Design review of a minibinder against a bacterial DUF5615 domain-containing protein

The binder covers a patch of this bacterial DUF5615 domain-containing protein formed by two helical stretches and the loop leading into the first. Prolines, valines and a leucine make much of the patch nonpolar, while aspartates and an arginine offer charged partners.

The target sequence is: MKLLLDEMWPPDMAGQLRHRGHDVEAVAERPELRGQPDPVVFDIAQTEGRAVVTENVIDYRPLAAVAISRGGSHCGLILTSNRRFPRHDPRTAGRLVTALHELLSRGLDLRDREYWVS

The starting design, a minibinder of 82 residues, is: QPLSEEERKQLEMYEYMTTFMAGLRDYITEEQRKQIYKILKDKSLSFKEKEKKLEEFFKKNILEGEALFKMFKRYFERKRRQ

Predicted starting complex, target first:
């Protein structure tokens, strides 16, 4: 499973996951994606076969619904909540990297699915 | 001559909606794209009138249109603050 981290997540998280052997990129690392609207980010993720990692369920859930409603599919949504992964806590990035590493190591297929990181 | 604030907002709306819709490839039909641009290009409408007409068009004609238009408004406001 390949990942694309939404712009809110630091680019160093993608580097850490790549160091562990996973195919992970961050919007923050890609100048052509920074500042782009969520439909563009989501479309690129599907084209590249990447599940999107985001706290922004309000924007990404409708985009996933659109992808399915036309007989298509999407590569998965990996959702975080600020309650479980508070962005103001300096330990949050490390905890999310660990959780994503464990998720990716399980070899799950998240096609057309949401997964809430716990 | 520099653009007025109203003219600048309308140019930005056109530009940002174009970028937004690029991510909605096959989701929006050619006819729907034409209608959205007809609203954006209408020189008789103020920015506020265009916003209202676009909101109504999305709600009535596009699947998940209310959510997508709210998404566009958040995107528009974020881009203007940068």
């Amino acid at each position: 499973m390949k990942l694309l981290l939404d712009e809110m997540w630091p680019p160093d998280m993608a580097g850490q996951l790549r160091h562990r052997g996973h195919d992970v990129e961050a919007v923050a690392e890609r100048p052509e994606l920074r500042g782009q609207p969520d439909p563009v980010v989501f479309d690129i993720a599907q084209t590249e076969g990447r599940a999107v990692v985001t706290e922004n369920v309000i924007d990404y859930r409708p985009l996933a619904a659109v992808a399915i409603s036309r007989g298509g599919s999407h590569c998965g949504l990996i959702l975080t909540s600020n309650r479980r992964f508070p962005r103001h806590d300096p330990r949050t990035a490390g905890r999310l990297v660990t959780a994503l590493h464990e998720l990716l190591s399980r070899g799950l297929d998240l096609r057309d699915r949401e997964y809430w990181v716990s | 001559q520099p653009l007025s604030e109203e003219e600048r907002k309308q140019l930005e709306m056109y530009e940002y909606m174009t970028t937004f819709m690029a991510g909605l490839r096959d989701y929006i039909t050619e006819e729907q794209r034409k209608q959205i641009y007809k609203i954006l290009k209408d020189k008789s409408l103020s920015f506020k009138e265009k916003e209202k007409k676009l909101e109504e068009f999305f709600k009535k004609n596009i699947l998940e249109g209310e959510a997508l238009f709210k998404m566009f408004k958040r995107y528009f406001e974020r881009k203007r603050r940068q």

All structures and binding outcomes here are computed predictions, not measurements.

In the starting model, the binder's first helix lays Thr19, Phe20 and Leu24 over target Pro37 and Pro39. In the following loop, binder Arg25 forms a salt bridge with target Asp43, while Asp26 and Tyr27 reach target Arg70. Binder Glu64 rests against target Val66, and the binder's fourth helix contributes Ala67, Met71, Arg74 and Tyr75. Each variant is made from, and compared with, the best design so far, called the parent sequence.

The first variant is Tyr27→Leu + Met71→Phe. Binder Tyr27 lies against target Val66 and makes a backbone hydrogen bond with Arg70, while binder Met71 sits among target Pro39, Asp59 and Leu63. My guess from the prediction is that the pair greatly weakens binding. The model finds no reliable placement for the binder. Leucine may cover too little surface, or a rigid ring may not fit where methionine can bend, but the two effects cannot be separated.

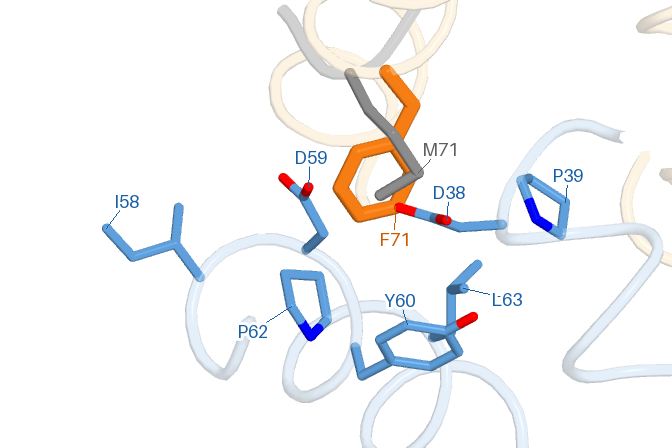
Met71→Phe on the binder, with the old side chain gray, the new one orange, and target residues including Pro39, Asp59 and Leu63 blue. In every panel, a dashed line is a polar contact in that particular model; the description keeps to bonds found in a majority of the models.

Gly23→Met changes a residue in the binder's first helix that only grazes target Pro39, Val40 and Asp43. Per the model, binding moves sharply downward relative to the parent sequence. No dependable pose emerges. Glycine probably lets this helix come close to the target, leaving no room for a long side chain.

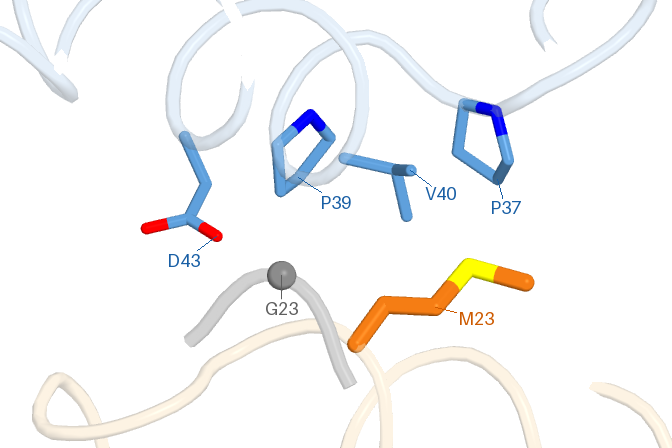
Binder Gly23→Met beside target Pro37, Pro39, Val40 and Asp43.

Tyr27→Trp + Arg74→Phe replaces the binder tyrosine that meets target Val66 and Arg70, along with the arginine that forms a salt bridge to target Asp59. If both are introduced, binding is expected to become much weaker. The docking is too uncertain to assign new contacts. Phenylalanine cannot pair with a carboxylate as arginine does, and tryptophan may be too bulky for the loop, so either could be responsible.

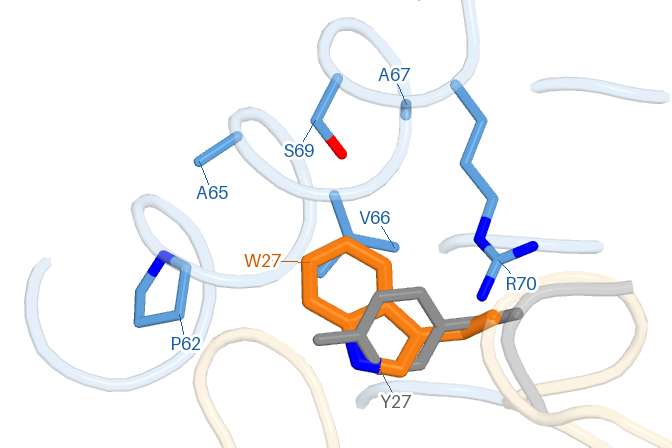
Binder Tyr27→Trp, with the variant laid onto the earlier design's pose, near target Pro62, Val66 and Arg70.

Phe20→Leu exchanges the first-helix ring that rests on target Pro37 and Pro39 for a branched side chain. My reading of the model is that this weakens binding severely. The binder adopts a different pose, in which Leu20 has no lasting contact with the target. Aromatic faces stack well against proline rings, and leucine's hydrophobicity alone seems insufficient to hold the original arrangement.

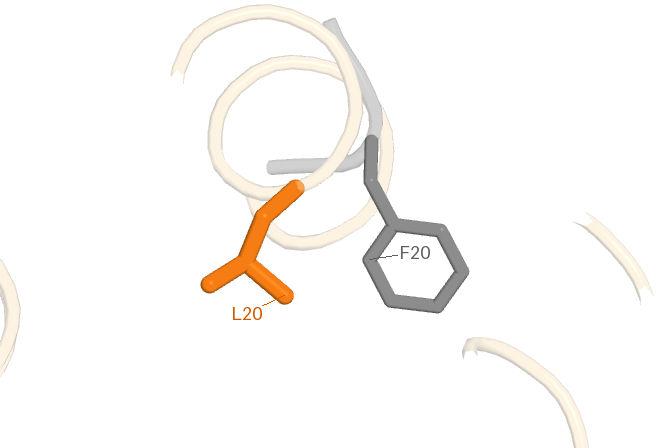
Binder Phe20→Leu, with the old binder laid onto the new pose and no target residue close enough to draw.

Gly23→Ala adds just a methyl group where the binder skims target Pro39, Val40 and Asp43. Computed binding falls far below that of the parent sequence. As with methionine, the model cannot place the binder with confidence, which suggests that even the smallest addition crowds this spot.

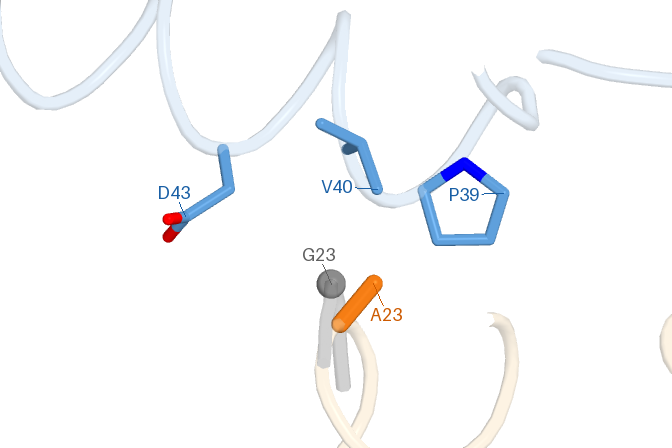
Binder Gly23→Ala facing target Pro39, Val40 and Asp43.

Tyr75→Val alters the residue in the binder's fourth helix that leans on target Pro37. With this substitution, binding is predicted to weaken greatly. There is no trustworthy pose to inspect. Valine may be too short to reach the proline, and its branching near the backbone also makes it a poor helix former.

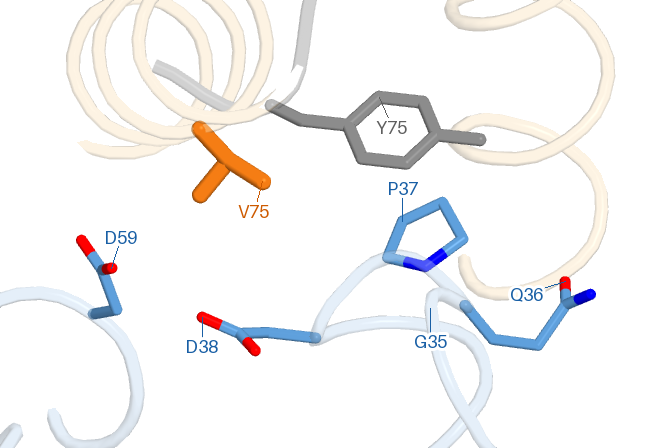
Binder Tyr75→Val near target Gly35, Gln36, Pro37, Asp38 and Asp59.

Asp26→Trp replaces a binder loop residue that makes a backbone hydrogen bond with target Arg70. Going by the prediction, this strengthens binding, and the variant becomes the parent sequence. Trp26 only brushes target Asp43 and lacks the old hydrogen bond, so the contacts do not readily explain the gain. One possibility is that removing a negative charge near target Asp43 relieves repulsion.

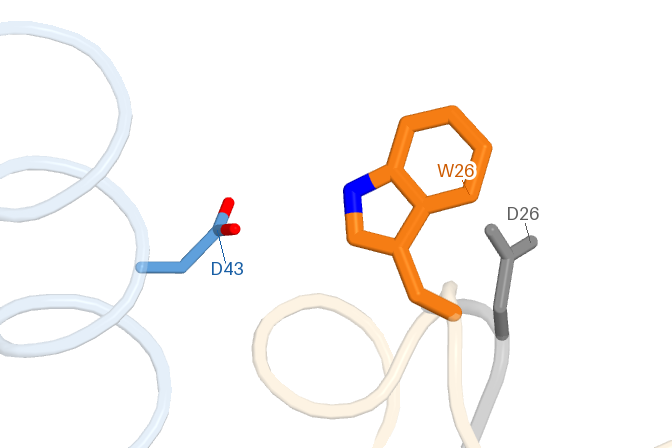
Binder Asp26→Trp beside target Asp43.

With Trp26 in place, the next variant applies Gly23→Ala to the binder glycine bordering target Pro39, Val40 and Asp43. Per the model, binding drops steeply. The pose is again uncertain, so the altered loop does not appear to make room for a methyl group.

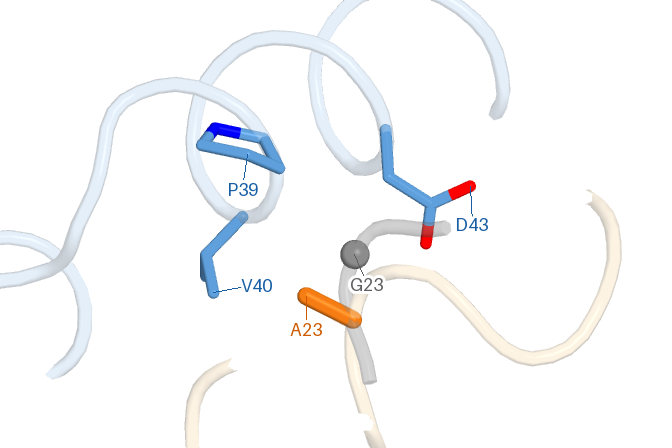
Binder Gly23→Ala with target Pro39, Val40 and Asp43.

Thr19→Arg puts a long, positive side chain where the binder's first helix touches target Pro37. If it is introduced, binding is expected to stay about the same, and the parent sequence keeps threonine. Arg19 still lies against Pro37, plausibly because its aliphatic stem can stand in for the threonine methyl.

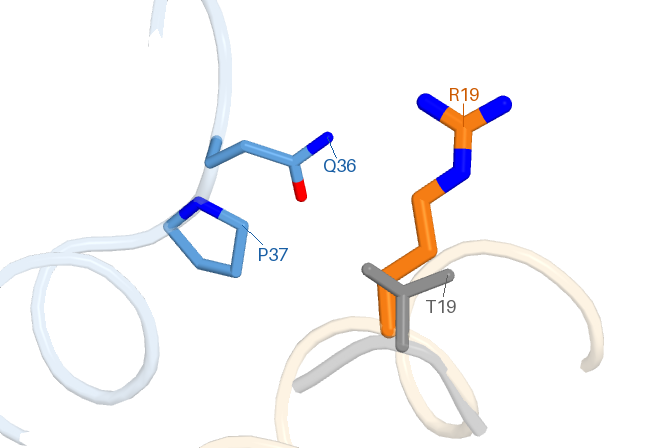
Binder Thr19→Arg near target Gln36 and Pro37.

Pro2→Asn + Leu63→Pro changes two binder loop residues. Pro2 has no persistent target contact, and binder Leu63 lightly touches target Ala65, Val66 and Ser69. My guess, following the model, is that the pair strengthens binding, and both substitutions enter the parent sequence. Asn2 makes no steady contact either, but Pro63 settles against target Arg70. Relative to the previous parent, binder Tyr27 also gains packing and a backbone hydrogen bond with that arginine. Proline may stiffen the loop in a useful shape, although neither substitution is tested alone.

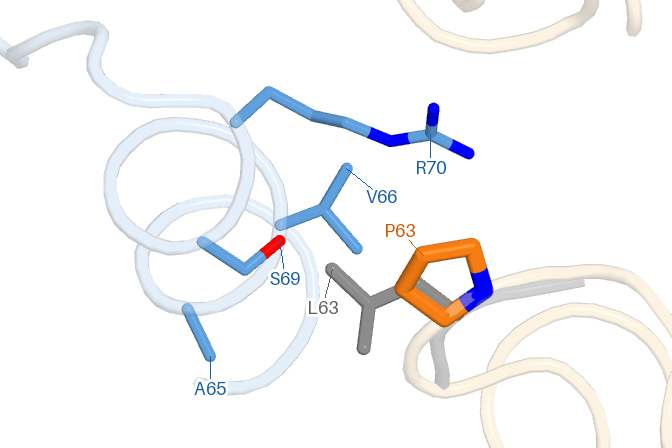
Binder Leu63→Pro alongside target Ala65, Val66, Ser69 and Arg70.

Thr19→Arg + Gly23→Ala alters the binder threonine on target Pro37 and the glycine next to target Pro39, Val40 and Asp43. Modelled binding moves far downward from the new parent sequence. Arg19 keeps the Pro37 contact, Ala23 presses against Pro39 and Val40, and binder Arg74 loses a contact with target Ile58. The earlier single substitutions point to alanine as the likelier cause.

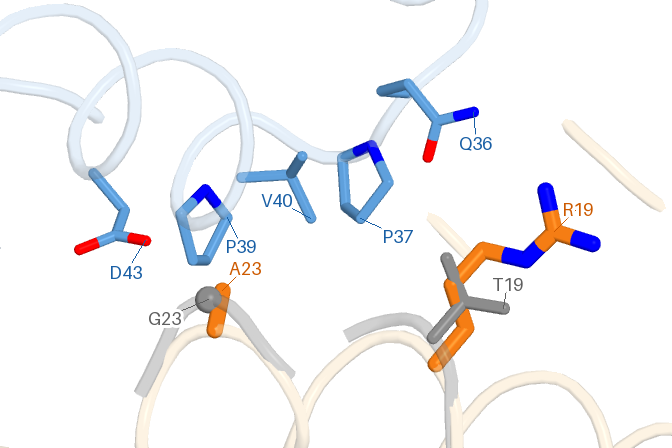
Binder Thr19→Arg + Gly23→Ala with target Gln36, Pro37, Pro39, Val40 and Asp43.

Thr19→Arg is then made alone on this parent sequence, again replacing the threonine that meets target Pro37. With it, binding is predicted to remain roughly level, and it is not carried forward. Arg19 now only skims target Pro37 and Val40, which suggests that snug packing at this position matters little.

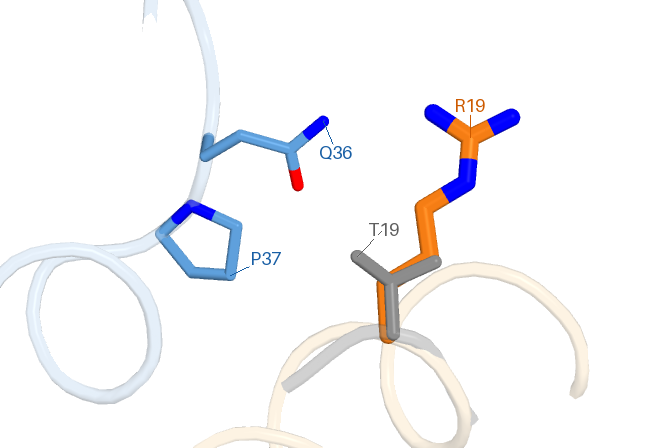
Binder Thr19→Arg beside target Gln36 and Pro37.

Glu15→Arg + Gly23→Ala reverses the charge of a first-helix binder residue with no stable target contact and replaces the glycine near target Pro39, Val40 and Asp43. I expect from the model that this weakens binding greatly. Arg15 finds no steady partner, Ala23 meets Pro39 and Val40, and binder Arg74 again parts from target Ile58. The recurrence suggests that the methyl group shifts how the binder sits.

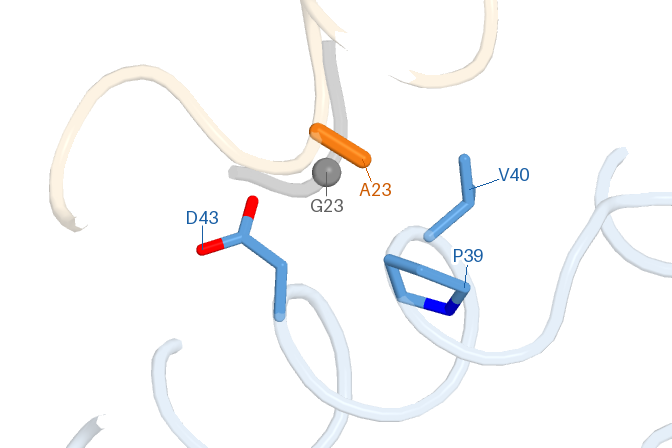
Binder Gly23→Ala opposite target Pro39, Val40 and Asp43.

Phe20→Met trades the binder ring spanning target Pro37 and Pro39 for a flexible chain. Per the model, binding declines sharply. Met20 reaches only Pro39, and binder Arg74 loses target Ile58, although binder Trp26 gains a hydrogen bond to target Asp43. Together with the leucine result, this implies that a broad, flat ring is needed to cover both prolines.

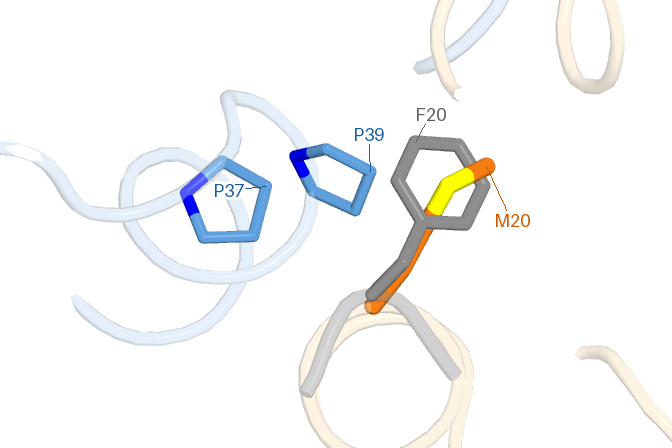
Binder Phe20→Met with target Pro37 and Pro39.

Phe20→Met + Gly23→Ala changes both that ring over target Pro37 and Pro39 and the binder glycine beside Pro39, Val40 and Asp43. If the two are combined, binding is predicted to be far weaker. Met20 touches Pro39, and Ala23 lies against Pro39 and Val40. Binder Tyr16 picks up target Pro37, while binder Leu24 loses Pro39. The helix seems to reseat itself without recovering the original fit.

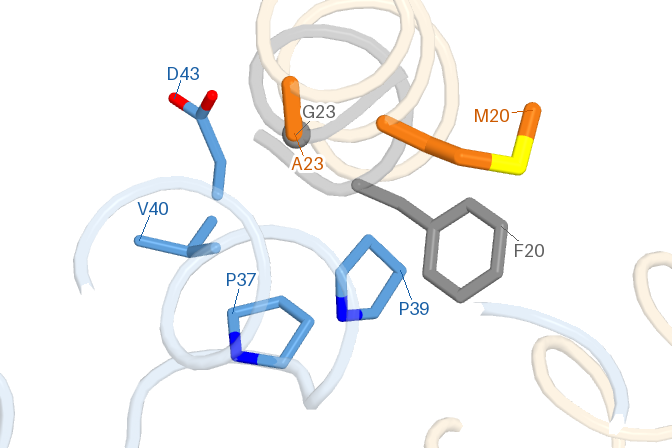
Binder Phe20→Met + Gly23→Ala near target Pro37, Pro39, Val40 and Asp43.

Gly23→Ala is next applied by itself to the current parent sequence, where the glycine grazes target Pro39, Val40 and Asp43. My reading of the prediction is a large loss of binding. Ala23 sits against Pro39 and Val40, and binder Arg74 loses target Ile58, so alanine alone is enough to cause that change. The closer local contact probably acts as a wedge between the two proteins.

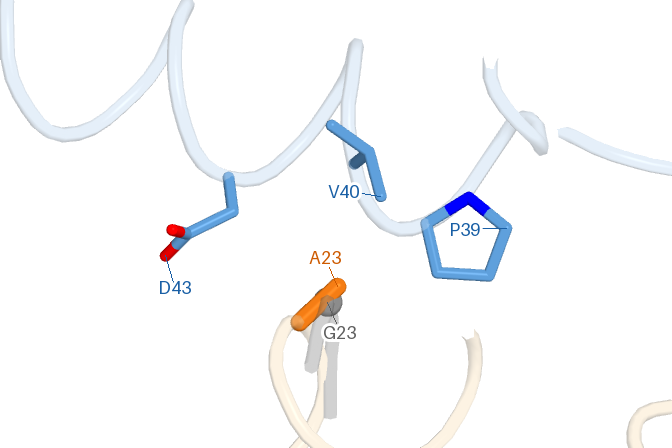
Binder Gly23→Ala next to target Pro39, Val40 and Asp43.

Gly23→Ala + Lys70→Gln replaces the same glycine by target Pro39, Val40 and Asp43, and neutralizes a lysine in the binder's fourth helix that has no regular target partner. Computed binding lands far below the parent sequence. Ala23 again abuts Pro39 and Val40, Gln70 makes no lasting contact, and binder Trp26 gains a hydrogen bond to target Asp43. Crowding by alanine remains the simplest explanation.

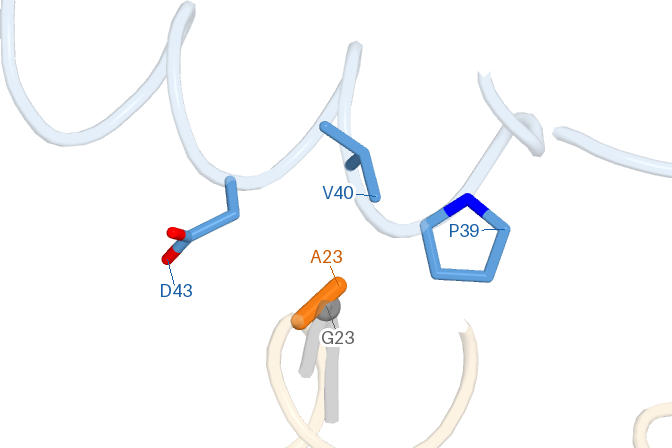
Binder Gly23→Ala shown with target Pro39, Val40 and Asp43.

The best design overall carries Pro2→Asn + Asp26→Trp + Leu63→Pro. It is predicted to bind far better than the starting design, and its interface is modelled with confidence.

Its sequence is: QNLSEEERKQLEMYEYMTTFMAGLRWYITEEQRKQIYKILKDKSLSFKEKEKKLEEFFKKNIPEGEALFKMFKRYFERKRRQ

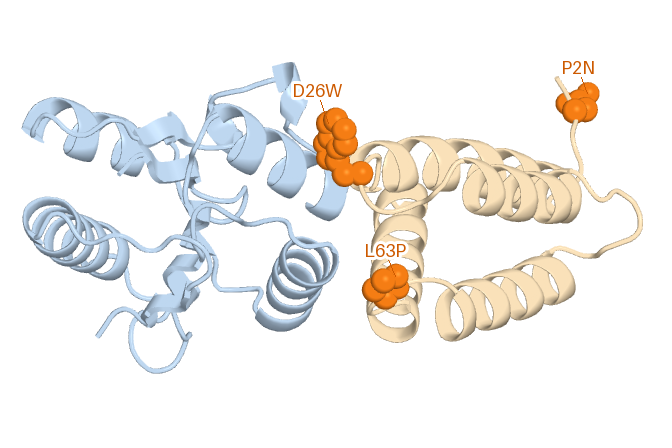
The whole final complex, with the target pale blue, the binder pale orange, and the side chains that differ from the start as orange spheres.

The predictions favor a binder whose first helix lies close over target Pro37 and Pro39, with an aromatic ring at binder position 20, glycine at 23 and the nonpolar Leu24 alongside. Position 19 accepts threonine or arginine. From the fourth helix, they favor Tyr75 over valine against target Pro37. Binder Met71 fits among target Pro39, Asp59 and Leu63, binder Arg74 pairs with target Asp59 and touches Ile58, and binder Tyr27 covers target Val66, Ala67 and Arg70. These three are worth keeping, though the evidence comes only from paired substitutions. Binder Leu24, the Arg25 salt bridge to target Asp43, and the contacts of binder Glu64, Ala67 and Leu68 around target Pro62 and Val66 belong to the modelled interface but are untested.

In the binder's loops, the predictions prefer tryptophan to aspartate at 26, and favor proline at 63 against target Arg70, at least in company with Asn2. They argue against replacing the rings at 20 and 75 with aliphatic side chains, and most consistently against adding a side chain at 23, where light contact appears to mark a close approach with no room to fill.